The binder covered two patches on the pyocin activator protein PrtN from Burkholderiaceae: a helical face where leucines lay among basic side chains, and a region of loops and strands rich in nonpolar residues. All structures and binding outcomes described here were computed predictions, and none was measured experimentally.

Target sequence: MKSLDQLTKELCNQYGDFMKTTEVAIRLRSHPNTVKKIPESELPRRRRLGRGGCVFLTESVARYIVDHHYPHVSSTDNRLVSAVLIGSPTPLGDTTAERLRAVGKDAAKLLLQLSREYKSLPFEGDLALHKLGVDRDRGEQQLQSLTDNALLDVDVLGFFTIKPETRKDLNDANGGWL

Starting 77-residue minibinder: MTPLEIAQLDANSDEFWAGALRHRRGEDVDADDVRYFKQMYGDQGEEFKDYFANLDQPSVSDEEIDRLANRLLGLPQ

Here is the predicted structure of the unmutated complex.
Amino acid sequence: MKSLDQLTKELCNQYGDFMKTTEVAIRLRSHPNTVKKIPESELPRRRRLGRGGCVFLTESVARYIVDHHYPHVSSTDNRLVSAVLIGSPTPLGDTTAERLRAVGKDAAKLLLQLSREYKSLPFEGDLALHKLGVDRDRGEQQLQSLTDNALLDVDVLGFFTIKPETRKDLNDANGGWL
Amino acid sequence: MTPLEIAQLDANSDEFWAGALRHRRGEDVDADDVRYFKQMYGDQGEEFKDYFANLDQPSVSDEEIDRLANRLLGLPQ
Repeated sequence: MKSLDQLTKELCNQYGDFMKTTEVAIRLRSHPNTVKKIPESELPRRRRLGRGGCVFLTESVARYIVDHHYPHVSSTDNRLVSAVLIGSPTPLGDTTAERLRAVGKDAAKLLLQLSREYKSLPFEGDLALHKLGVDRDRGEQQLQSLTDNALLDVDVLGFFTIKPETRKDLNDANGGWL
Repeated sequence: MTPLEIAQLDANSDEFWAGALRHRRGEDVDADDVRYFKQMYGDQGEEFKDYFANLDQPSVSDEEIDRLANRLLGLPQ
């Protein structure tokens, strides 16, 4: 693991004294929205007046990386990681929004109720619908539609889970956890 | 077994996973299903414990769920 001083110098050489949210996201191998949610006590930032953007002190980013034992990303790795983030990011809301429109409002409400009730944990369809007070026949059609549209997974025992990326997209669009 | 009692069990134990699966199903469970459930979800043991320990905490209301669905779909609030 590189020392804080070594990492600070590397990041300052690459980005200067301040880093943008997207640059921090590359170094943390995280989505920019995840970076924005890191508490300011752990990762200090400054908001620019009249704009929505933030800047991060590069030394603070280096300290956060060292304190949380994040893998160091080399200059070559930065190019690859940046290309992955730019070339294949799932826009928050766009892909999930298309899937939600495909299933309709009633199924979208069911998905939110399931997320509130079970979070990332597996659940059985029949019992979940009963607990939520949803008609069994209609609810089964909604669960199938959610599965067909890649919002739910189902295992060989018949347990459903909400895909982690779906939960993340819902909470990012909602500004918080359910 | 109550959710709080399940939360006190060792997440590595078969008793924990039997309790968790029984709570999910509302009925007695087959030992083979318990072992398979543990195999499939055993690395989420602490998430299960936190879930059972916090079942009674306040959560988003049904009215807020409806508003969230409208917002996510671009429908009128």

Binder helices 2 to 4 covered the patch around target Y118, L121, P122 and F159, while helix 5 lay along target L100, K105, K109 and L112. Each step applied mutations chosen by a script to the best design so far, called the current lead.

## Step 1: D33E+M40W+F48T

Binder F48 rested on target L121 and P122, whereas D33 and M40 only grazed target L157 and D155, respectively. With all three replaced, the model judged binding far less likely. It could not place the variant reliably, so contacts offered no explanation, although losing the aromatic ring was one plausible cause.

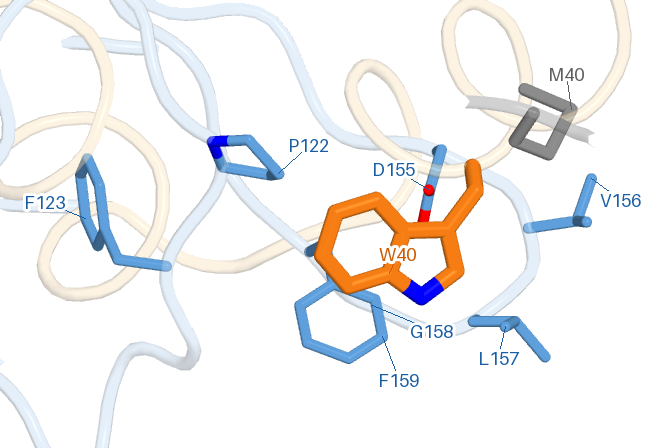
M40W is overlaid on the earlier pose near target P122, D155 and L157, with the old side chain gray, the new one orange and target residues blue. Each close-up shows one of several predicted models, with close polar atoms joined by dashes; the text goes by what most predictions agree on, which may be fewer bonds.

## Step 2: Y36H+S59A+A69I

Binder Y36 lay against target V156 and L157, S59 against target R116, and A69 against target K109. The variant was less likely to bind, by the model. Binder H36 kept only target L157, and A59 left target R116. The bulkier I69 reached target K105, K109 and L112, but the binder shifted and its L72 lost target L100, suggesting that added bulk displaced useful packing.

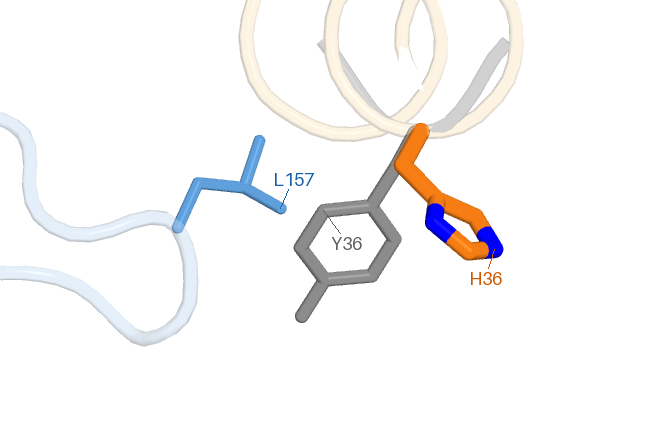
Y36H is shown beside target L157, with the old binder overlaid on the new pose.

## Step 3: F37Y+Y41W

Both original rings touched target P122; F37 also met target F159, and Y41 hydrogen-bonded to target D155. Enlarging them lowered the predicted likelihood of binding. No dependable pose emerged, leaving crowding or a lost hydrogen bond as conjectures.

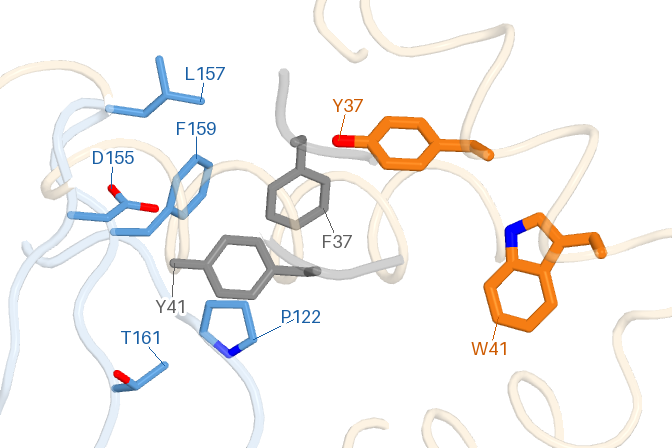
F37Y+Y41W is overlaid on the earlier pose near target P122, D155 and F159.

## Step 4: R24M+R25L+Q39R

Binder R24 leaned on target Y118 and hydrogen-bonded to the backbone of target P122, R25 formed a salt bridge with target E124, and Q39 had no lasting partner. The model found this variant more likely to bind, and it replaced the starting design as the current lead. M24 retained target Y118, L25 met target F159, and R39 stayed free. Nonpolar side chains may have suited this aromatic patch better than arginines, which are costly to remove from water.

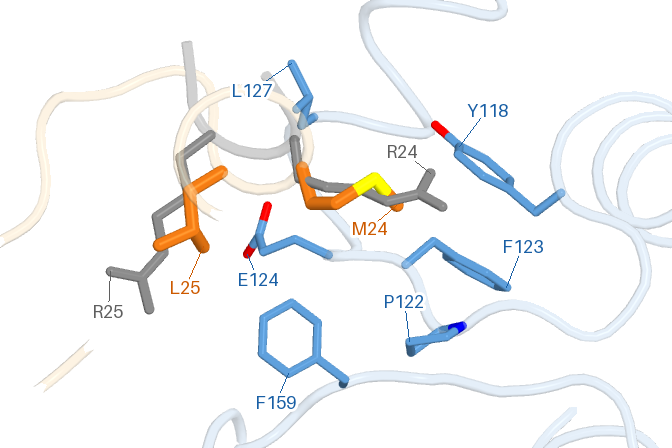
R24M+R25L is shown near target Y118, E124 and F159, with the old binder overlaid on the new pose.

## Step 5: M24F+E47A+L72I

In the current lead, M24 touched target Y118, E47 brushed target L121, and L72 sat against target L100 and L112. Predicted binding became much less likely. F24 and A47 kept the same partners, while I72 exchanged target L100 for A173. Isoleucine branches nearer the backbone and may have fitted poorly, but its effect could not be separated from the others.

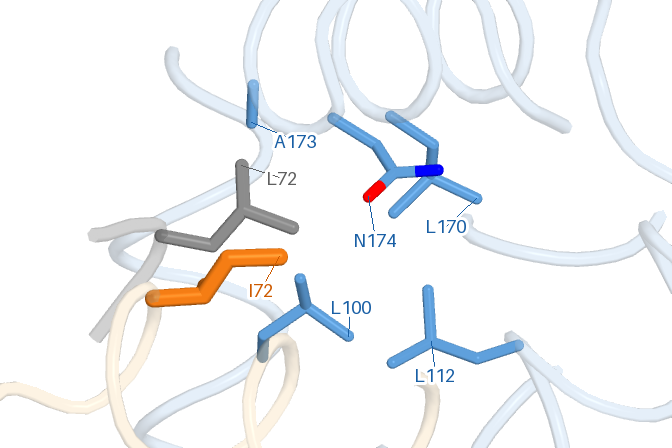
L72I is shown among target L100, L112 and A173.

## Step 6: F48L+L68Y

Binder F48 covered target L121 and P122, and L68 met target N174. The model rated the double mutant less likely to bind. L48 lost target P122, Y68 added target W177, and the pose moved. New contacts elsewhere apparently did not compensate for the lost ring at binder position 48 or the extra bulk at 68.

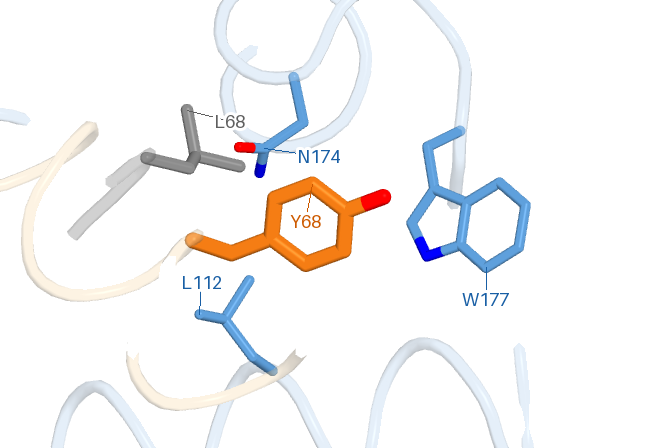
L68Y is shown beside target L112, N174 and W177.

## Step 7: M40R+G45A+L68S

Binder M40 skimmed target D155, G45 had no stable contact, and L68 rested against target N174. This combination was more likely to bind, by the model, and became the current lead. S68 hydrogen-bonded to target N174, and binder Y36 gained packing against target D155 and V156. A small polar residue plausibly suited the asparagine. Neither R40 nor A45 engaged the target steadily, though alanine may have stabilized helix 4.

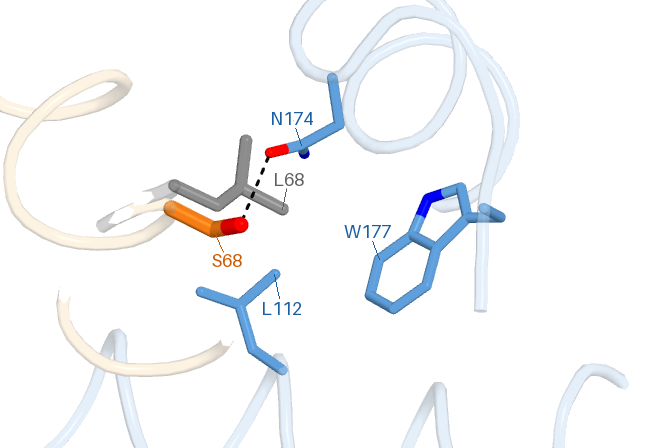
L68S is shown beside target L112, N174 and W177.

## Step 8: M24F+S61T+L72I

Binder M24 now touched target Y118 and F159, S61 grazed target R116, and L72 nestled among target L100, L112, L170 and A173. The mutations made binding far less likely in the model. T61 remained marginal, F24 kept only target Y118, and I72 only target A173, suggesting poorer packing at both patches.

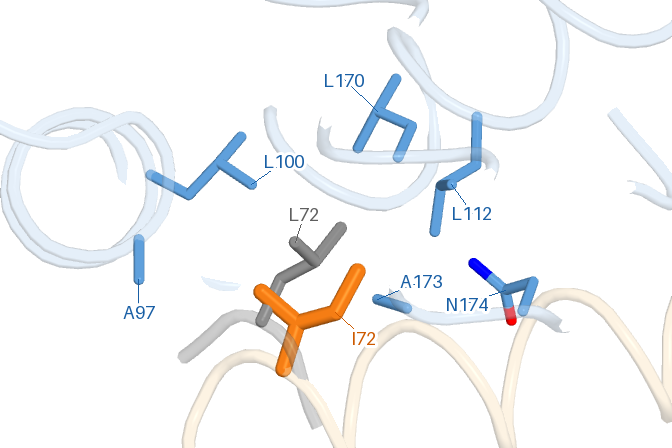
L72I is shown among target L100, L112, L170 and A173.

## Step 9: M24F+V60M+L72I

The same mutations at the aromatic patch and leucine-lined pocket were combined with one at binder V60, whose backbone hydrogen-bonded to target R116. Again the computed likelihood of binding fell steeply. M60 preserved that bond and F24 kept both aromatic partners, but I72 lost target L100 and L170 while gaining A97. The shared M24F+L72I pair was the likeliest cause.

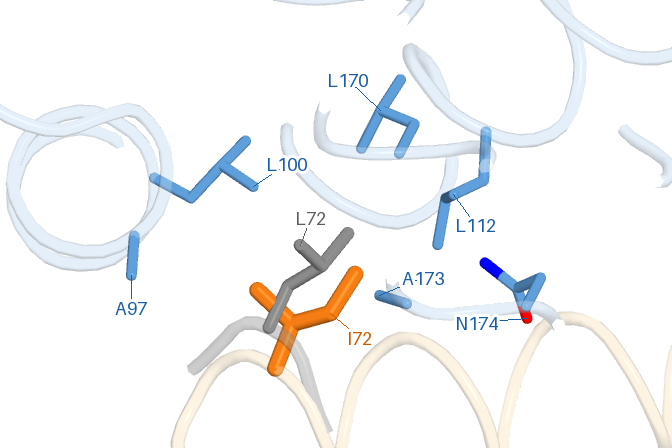
L72I is shown with target A97, L100, L112, L170 and A173.

## Step 10: Y41M+L55P+L73K

Binder Y41 contacted target P122 and hydrogen-bonded to target D155, L55 brushed target K131, and L73 lay on target L100, R101 and K105. The variant was much less likely to bind, according to the model. In a shifted pose, M41 kept only target P122, and neither P55 nor K73 held a partner. Removing the tyrosine hydroxyl and putting a charge near the target's basic residues could both have contributed.

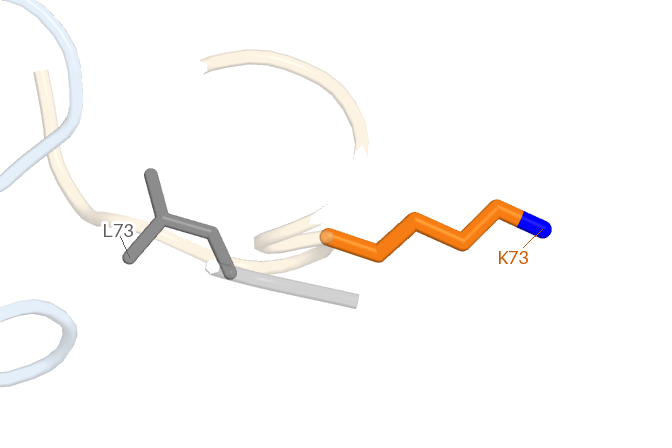
L73K is shown with the old binder overlaid on the new pose and no target residue near enough to draw.

## Step 11: E47R+D66H+R71I

Binder E47 touched target L121, D66 formed salt bridges with target K105 and K109, and R71 hydrogen-bonded to target N174. The model considered binding far less likely after their replacement. Without a trustworthy pose the cause stayed open, but losing an acid opposite the lysines was a reasonable suspect.

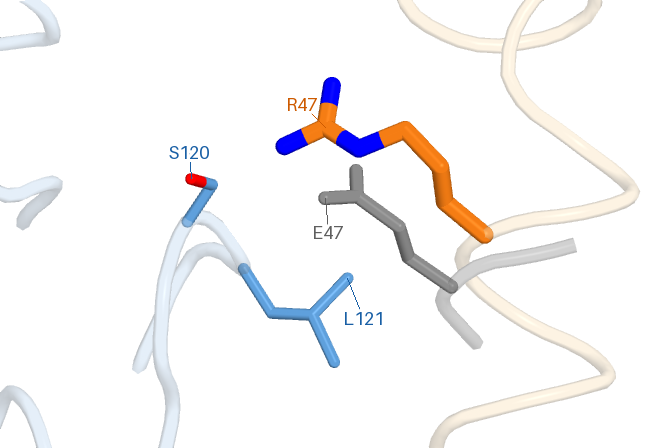
E47R is overlaid on the earlier pose beside target S120 and L121.

## Step 12: G26A+F48H+L72V

Binder G26 scarcely reached target L127, F48 covered target L121 and P122, and L72 filled the pocket around target L112. Binding was predicted to be less likely. A26 settled against target L127 and H48 kept both partners, but V72 lost target L112 and A173, and binder V60 and D62 lost their bonds to target R116. Valine may have been too short, or histidine too polar.

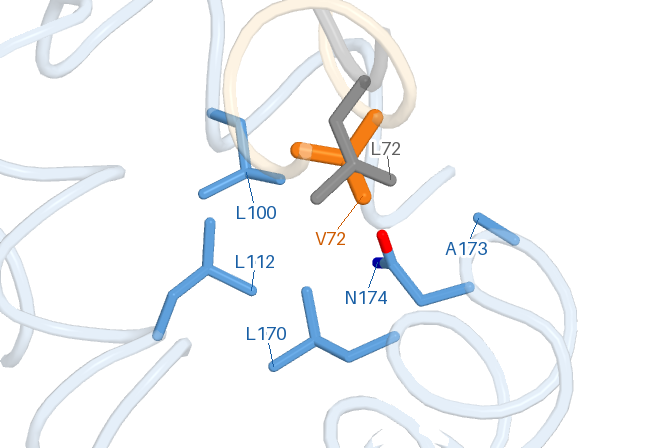
L72V is shown among target L100, L112, L170 and A173.

## Step 13: Y36H+R71Y

Binder Y36 lay across target D155, V156 and L157, hydrogen-bonding to the aspartate, while R71 bonded to target N174. The resulting design was less likely to bind, by the model. H36 turned to target D17 and F18, and Y71 merely grazed target A173. A new hydrogen bond to target D17 apparently could not replace the lost interactions.

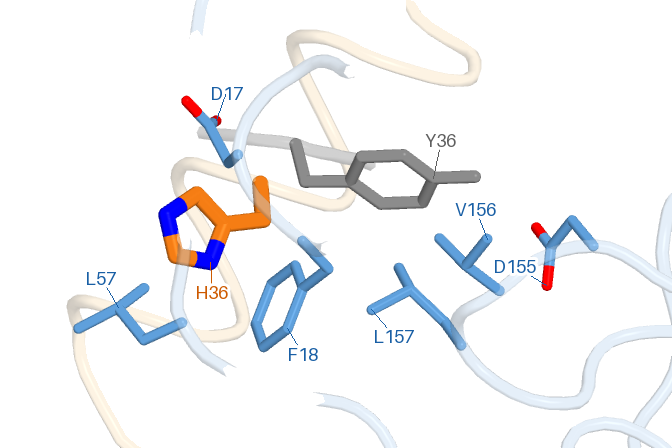
Y36H is shown with target D17, F18, D155, V156 and L157.

## Step 14: M24F+S59N+N70D

Binder M24 met target Y118 and F159, S59 skimmed target R116, and N70 hydrogen-bonded to target K105. The modelled chance of binding dropped sharply. Contacts explained little: F24 kept its partners, N59 bonded to the backbone of target R116, and D70 formed a salt bridge with target K105, although binder Y51 lost target K131 and I65 lost target K109. Every M24F variant had fared much worse, here without L72I, which cast suspicion on the rigid ring without isolating it.

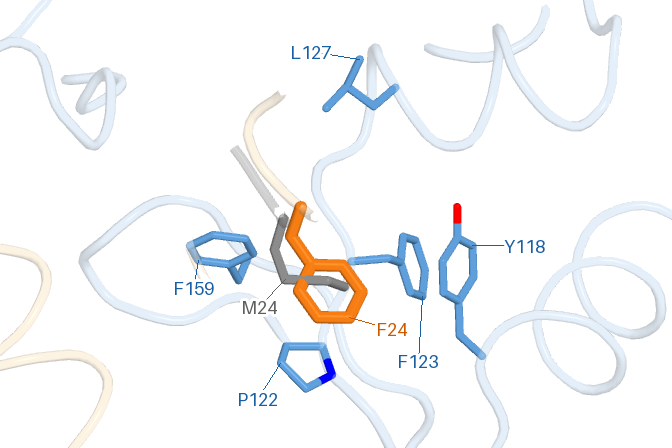
M24F is shown near target Y118, P122 and F159.

## Step 15: Q44L+V60P

Binder Q44 hydrogen-bonded to the backbone of target S120, and the V60 backbone to target R116. With both loop residues changed, the model found binding more likely, and this became the current lead. L44 lay against target S120 and L121, and P60 against target R116 and W177. Nonpolar packing, perhaps with a stiffer loop, seemed to outweigh losing those bonds and the salt bridge from binder D62 to target R116.

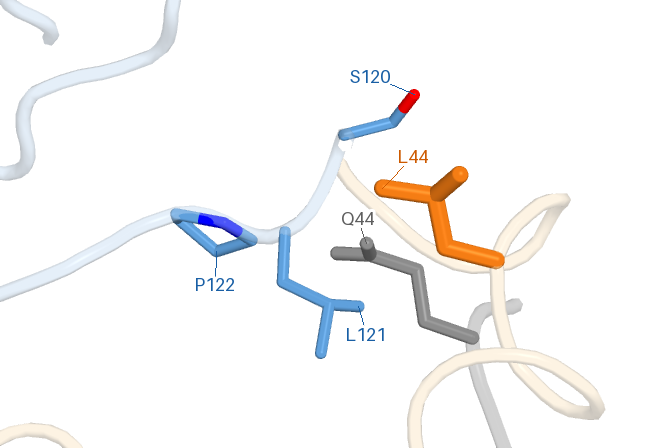
Q44L is shown beside target S120, L121 and P122.

## Step 16: F37Y+L55Y

Binder F37 sat against target P122 and F159, while L55 lightly touched target K131. The tyrosine variant was far less likely to bind, by the model. Y55 engaged target K131, but Y37 lost target P122, and binder L21 and M24 lost target F159. A hydroxyl may have disrupted this nonpolar cluster, consistent with step 3, though F37Y was never tested alone.

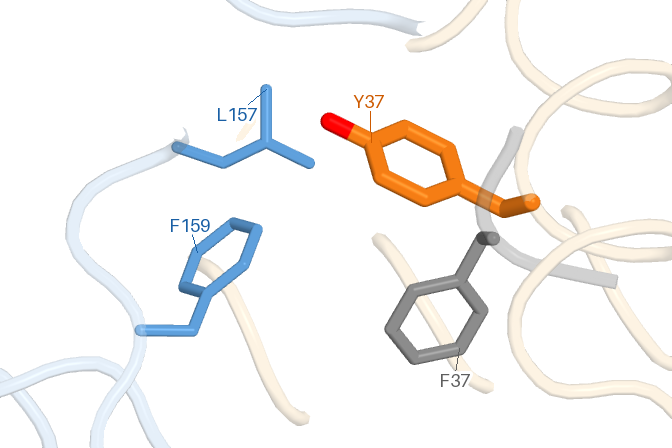
F37Y is shown near target L157 and F159, with the old binder overlaid on the new pose.

## The resulting design

The best design came from step 15 and carried R24M+R25L+Q39R+M40R+Q44L+G45A+V60P+L68S. The model placed its interface confidently and judged it far more likely to bind than the starting design.

Final sequence: MTPLEIAQLDANSDEFWAGALRHMLGEDVDADDVRYFKRRYGDLAEEFKDYFANLDQPSPSDEEIDRSANRLLGLPQ

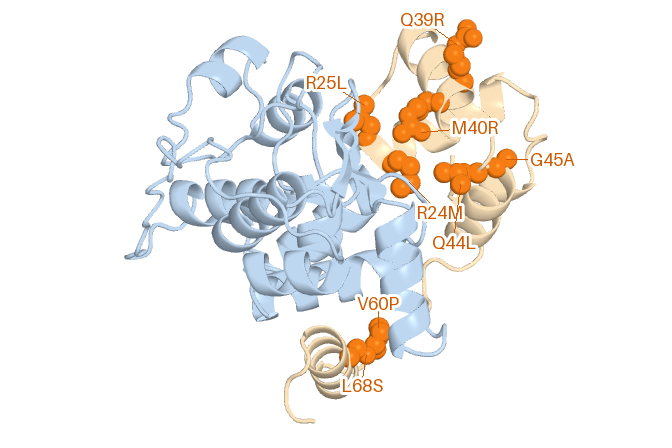
The final complex is shown with the target pale blue, the binder pale orange and side chains that differ from the start as orange spheres.

Because mutations always came in groups, preferences at single positions remained inferences. Around target Y118, L121, P122 and F159, the predictions favored aliphatic binder residues M24, L25 and L44 beside the rings of F37 and F48, with binder Y36 and Y41 hydrogen-bonding to target D155. On the helical face, they favored binder L72 and L73 against target L100, acidic D62 and D66 opposite the target's lysines, a small polar S68 beside target N174, and P60 against target R116 and W177. They disfavored combinations that put phenylalanine at binder position 24 or tyrosine at 37, replaced the rings at 36, 41 or 48, introduced β-branching at 72, removed the acid at 66, or placed a positive charge at 73.